Q: A glutamate on the target sits at the end of a helix, between a hydrophobic patch and a serine-rich loop. How does the binder meet it? The target is a GRAM domain-containing protein from an Acidobacteriota bacterium, and the binder is a 71-residue helical minibinder.

Target: MLFLILKTVMQAVGDSMGSMIAVEFPEGEVLMQEPKTTFMGQKSNELAQASEDGGLVLTRDGLHFVPSSSGMSLTIPVDRISNLSTPRRFLGKSKTFELLQVDFKSEDGIDDSAAFTVSNPKSWLQAIQSVMG

Starting binder: MPLTPEEIMRLLMEQHGSEGVVAVAREAYEEFDRQNPEAVRSLSPEELRNLRRAFFFERMEQRLEAERAAQ

A: That glutamate is E24, and the binder surrounds it with Y29, R49 and R53. Binder helices 1 and 2 lie against the target helix carrying M20 and V23, while helix 4 follows the target's loop and strand from P67 to T75. All the structures here are computed rather than measured, as is every verdict on whether a swap helps, hurts or leaves binding alone.

Q: Each round is compared with the parent sequence, the best design so far. What does R26K do in binder helix 2?

A: The modelled interface holds steady, and the parent sequence stays. R26 rests against target V23 and hydrogen-bonds to the backbone of A22. Lysine keeps only the V23 contact, and binder E46 also slips off target S73. The bond to A22 appears dispensable.

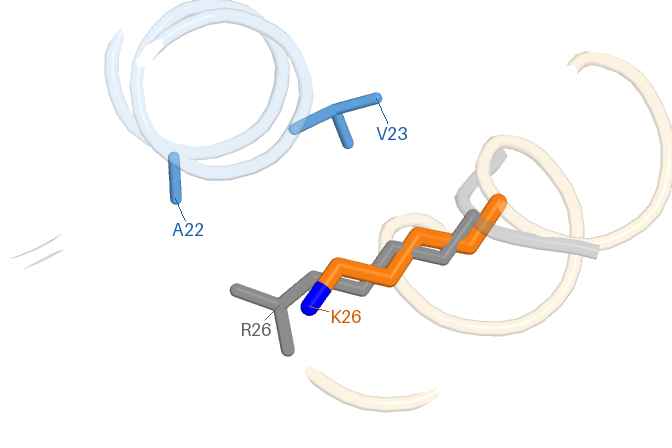
R26K beside target A22 and V23, with the old side chain in gray, the new one in orange and target residues in blue. Each close-up shows one of several predicted models, with close polar atoms joined by dashes; the text goes by what most predictions agree on, which may be fewer bonds.

Q: And the same exchange in helix 4, R53K?

A: It is predicted to destabilize the complex and is dropped. R53 lies against target M20 and P67, forms a salt bridge with E24 and hydrogen-bonds to the G71 backbone. The lysine variant cannot be placed reliably. Since the charge is preserved, arginine's reach and branched hydrogen-bonding head probably matter for linking the target's helix and loop.

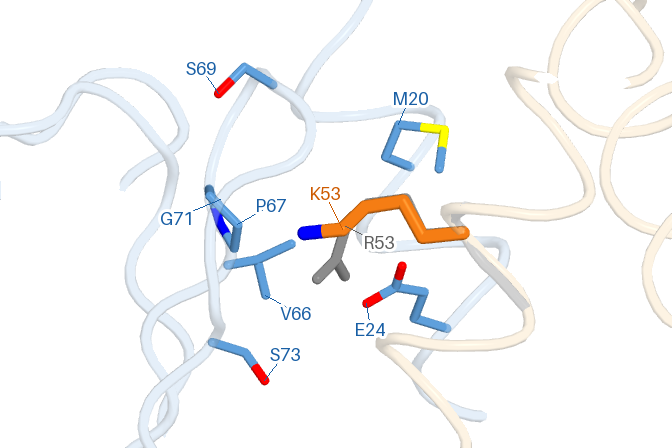
R53K laid onto the parent's pose, near target M20, E24, P67 and G71.

Q: What about N50V, a turn earlier?

A: This variant underperforms in silico and is set aside. N50 touches target M72 and hydrogen-bonds to both the backbone and side chain of S73. The variant's position is uncertain, but a valine side chain cannot make those bonds, which is a likely cause.

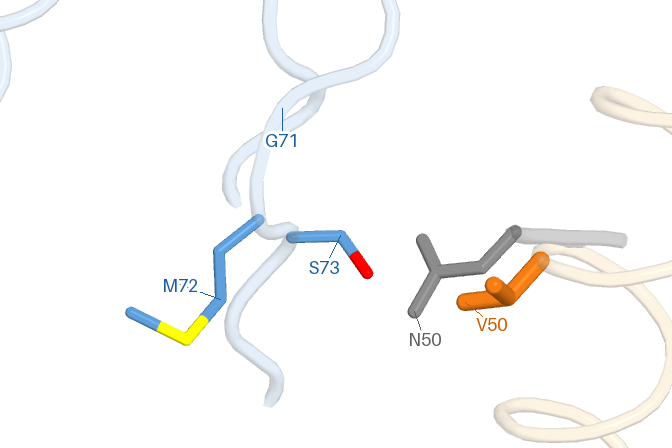
N50V with target G71, M72 and S73.

Q: How does V21L in helix 2 fare together with R49H in helix 4?

A: The modelled interface deteriorates sharply, so neither is kept. V21 only grazes target S19, whereas R49 lies across E24 and F25 and hydrogen-bonds to T75. No dependable arrangement emerges for the variant. Histidine may be too short or leucine too bulky, and the round cannot separate them.

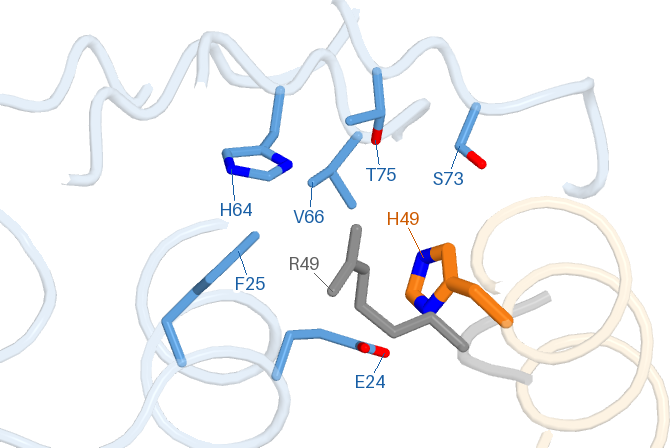
R49H among target E24, F25, H64 and T75.

Q: What happens with N50D?

A: It outperforms in silico and becomes the parent sequence. Aspartate is close to asparagine in shape, keeps the contact with target M72 and the bonds to S73, and now also nestles against S73. Its charge may strengthen those bonds, which would fit valine's poorer showing. Meanwhile binder E46 loses its packing against target S73 and L74 and its bond to the T75 backbone.

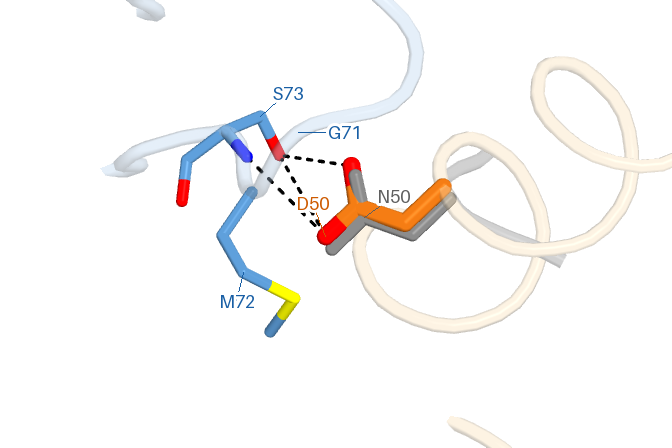
N50D with target G71, M72 and S73.

Q: Suppose E14Q in helix 1 comes with E46K in helix 4?

A: The pair is predicted to stabilize the complex greatly, and both swaps are carried forward. Position 14 has no lasting target contact in either form. E46 touches target T75 but sits near the target's E107, another negative charge. K46 keeps the T75 contact and hydrogen-bonds to the S73 backbone. Binder R49 also gains a bond to target H64, and R53 now touches target V66. Relief of charge repulsion is a plausible reason, though this round alone cannot divide the credit.

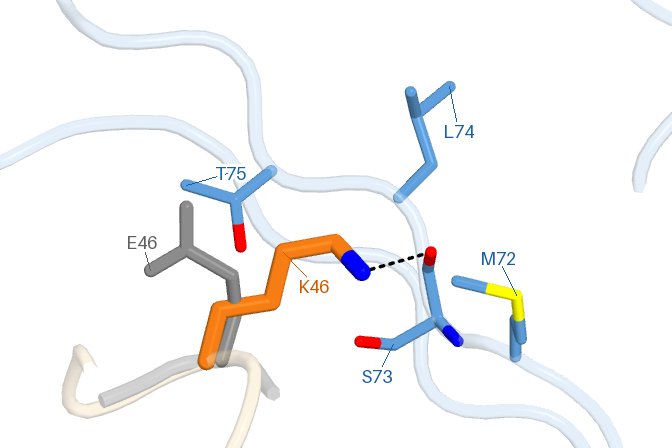
E46K alongside target M72, S73, L74 and T75.

Q: What of R49L with D50E, neighbours in helix 4?

A: Together they underperform by a wide margin in silico and are discarded. In the parent, R49 contacts target E24 and F25 and bonds to H64, while D50 holds S73. The variant has no trustworthy placement. Leucine's side chain offers no hydrogen bonds, and the longer glutamate may overshoot S73, so either could be responsible.

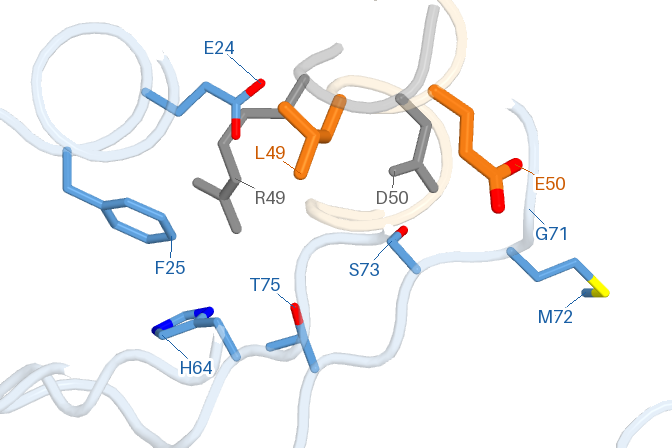
R49L and D50E near target E24, F25, H64, M72 and S73.

Q: And A25G in helix 2 with E61D in helix 4?

A: The modelled interface improves, and both enter the parent sequence. A25 sits against target V23, which glycine hardly reaches, and position 61 makes no sustained contact before or after. Elsewhere, binder V22 picks up target A22, and R49 bonds to target T75 again. Losing the methyl group might let helix 2 settle differently, although glycine usually weakens a helix and neither swap is tested alone.

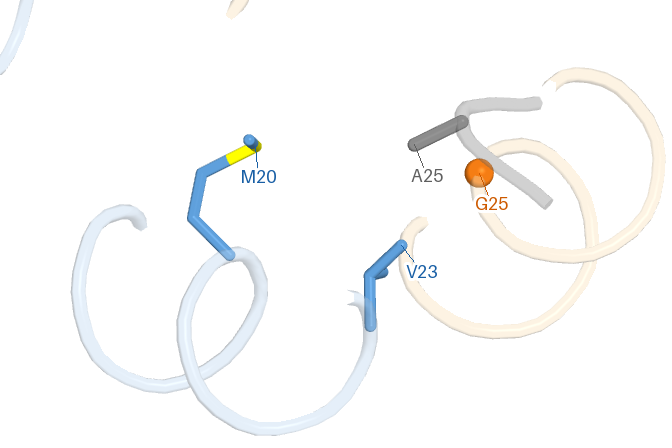
A25G next to target M20 and V23.

Q: Does L51A in helix 4 change anything?

A: It performs about the same in silico, so L51 stays. Neither side chain engages the target. A contact between binder F57 and target S69 disappears at no evident cost.

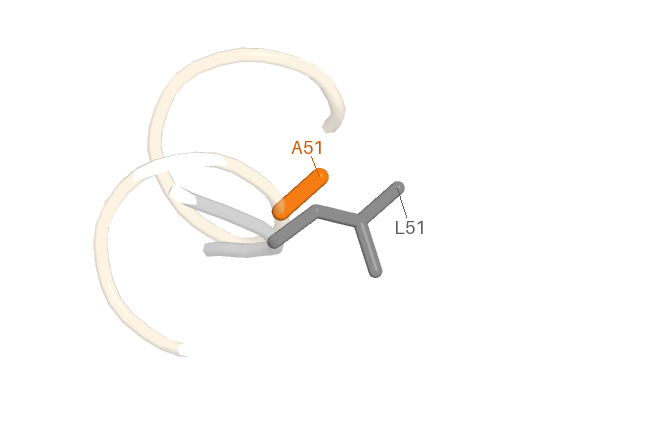
L51A, with no target residue close enough to draw.

Q: What about R52G and F55Y in that helix?

A: They are predicted to destabilize the complex and are not adopted. Neither position has a lasting hold on the target, before or after. Binder K46 gains contact with target L74, while R49 loses its bond to target T75. Glycine may loosen the helix that presents these residues, but the tyrosine could also contribute.

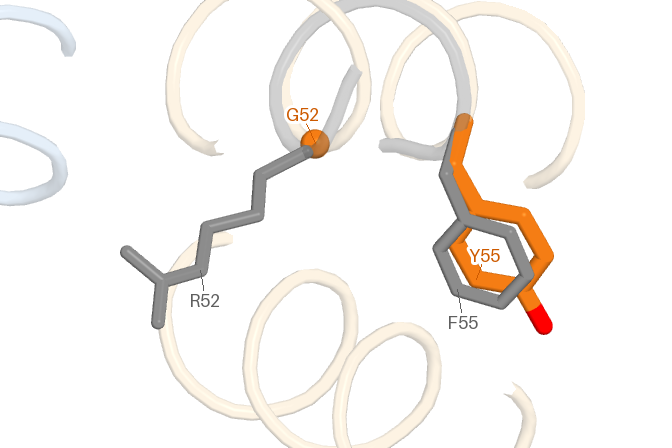
R52G and F55Y, with no target residue in drawing range.

Q: How does R26M in helix 2 do when paired with F56Y in helix 4?

A: The modelled interface deteriorates badly, and the parent sequence stands. M26 loses the bond to target A22 and only brushes V23, and binder V22 loses A22 as well. Y56 lies against target M20, as F56 does. Lysine at 26 gives up the same bond harmlessly, so that loss alone is an unlikely explanation. Weaker packing, the missing positive charge or a hydroxyl beside the hydrophobic M20 could each play a part.

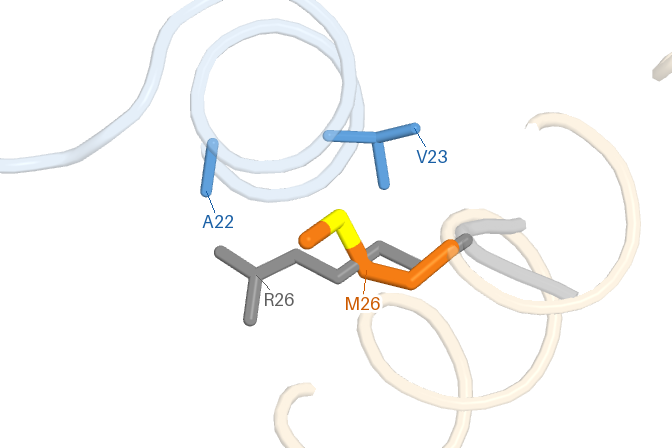
R26M beside target A22 and V23.

Q: What does E58Q do in helix 4?

A: Predicted stability is essentially unchanged, and the swap is not kept. Neither residue contacts the target steadily, so this charge seems to matter little.

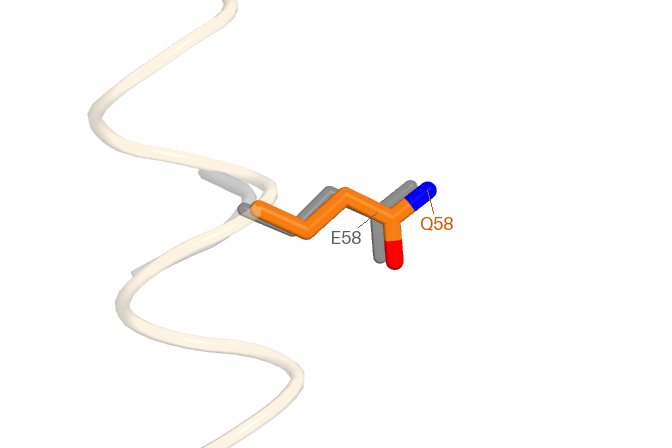
E58Q, with no target residue near enough to show.

Q: And L3Y, in the binder's N-terminal loop?

A: It ties with the parent sequence in silico, so L3 remains. The aromatic ring, like the leucine, finds no regular partner on the target.

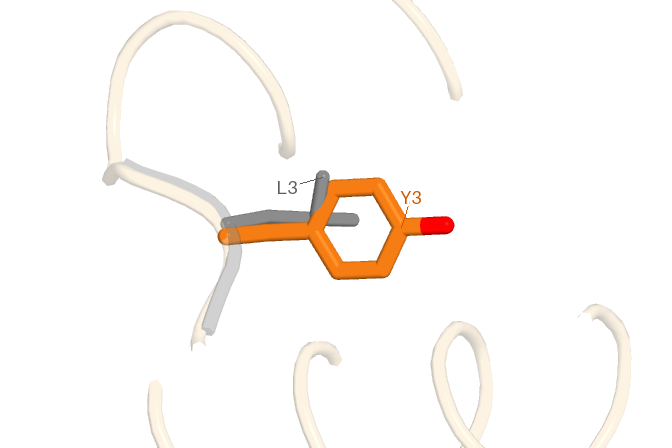
L3Y, with no target residue close enough to draw.

Q: What if T4S in that loop is combined with R26K?

A: The modelled interface is neither better nor worse, and the parent sequence is retained. Position 4 makes no lasting contact either way. K26 again keeps target V23 while giving up the bond to the A22 backbone.

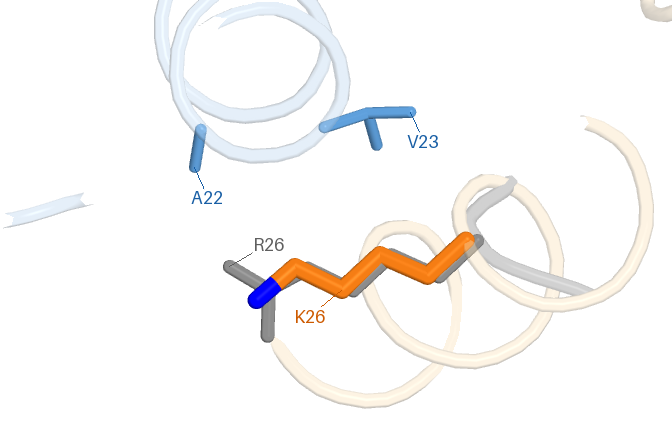
R26K with target A22 and V23.

Q: And R26K with V24L, both in helix 2?

A: The predictions come out about level, and neither is carried forward. Binder position 24 does not engage the target as valine or leucine. K26 here only skims target A22 and V23. That makes weaker packing a less convincing explanation for the R26M and F56Y result, and points more toward the charge or the tyrosine.

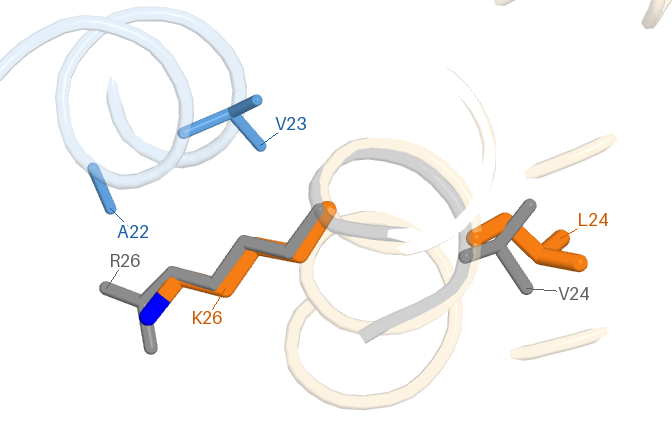
R26K and V24L with target A22 and V23.

Q: What happens with K46E, which restores the starting residue?

A: It is predicted to destabilize the complex severely, so K46 stays. Glutamate still touches target T75 but loses the bond to the S73 backbone. Binder R53 loses its contact with target V66 and its bond to the S69 backbone, and binder F57 also parts from S69. Because Q14 remains, this round isolates position 46 and suggests that lysine supplies much of the earlier paired gain, perhaps by avoiding repulsion from target E107.

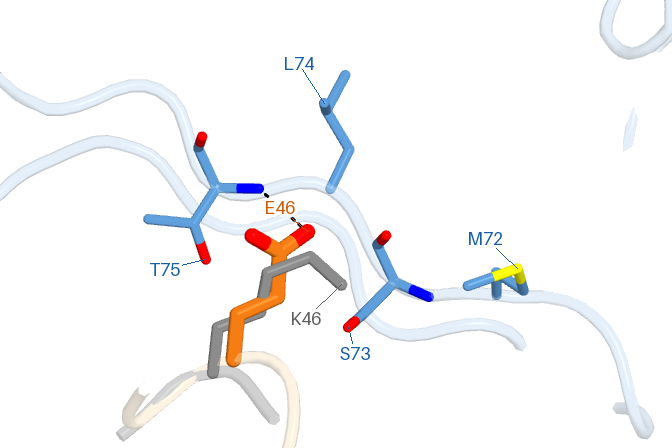
K46E alongside target M72, S73, L74 and T75.

Q: Which design is best overall?

A: The one carrying E14Q, A25G, E46K, N50D and E61D. It far outperforms the starting binder in silico, and its interface is predicted with confidence.

Final binder: MPLTPEEIMRLLMQQHGSEGVVAVGREAYEEFDRQNPEAVRSLSPKELRDLRRAFFFERMDQRLEAERAAQ

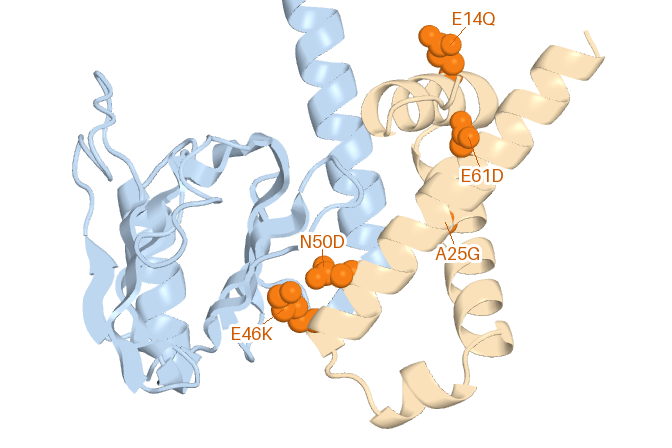
The whole final complex, with the target in pale blue, the binder in pale orange and side chains that differ from the start as orange spheres.

Q: So what does this target want from a binder?

A: The predictions favor a precisely fitted polar face on helix 4. That means lysine at 46 by the target's S73 backbone, a short aspartate at 50 to bond with S73, and arginine at 53 to span target E24 and the loop. Arginine at 49, reaching target H64 and T75, also looks preferred, though it is only ever replaced alongside another swap.

Around that face, binder M9 and F56 cover target M20, while V22 and Y29 cover target V23, with Y29 also bonding to E24. Their roles are read from the model, since none is changed alone. Position 26 accepts arginine or lysine, and glycine at 25 is favored in company with D61. Swaps away from the interface, at binder positions 3, 4, 24, 51 and 58, make little difference.

The predictions argue against glutamate at 46, valine at 50 and lysine at 53. They also disfavor V21L with R49H, R49L with D50E, R52G with F55Y, and R26M with F56Y, without showing which member of each pair is responsible.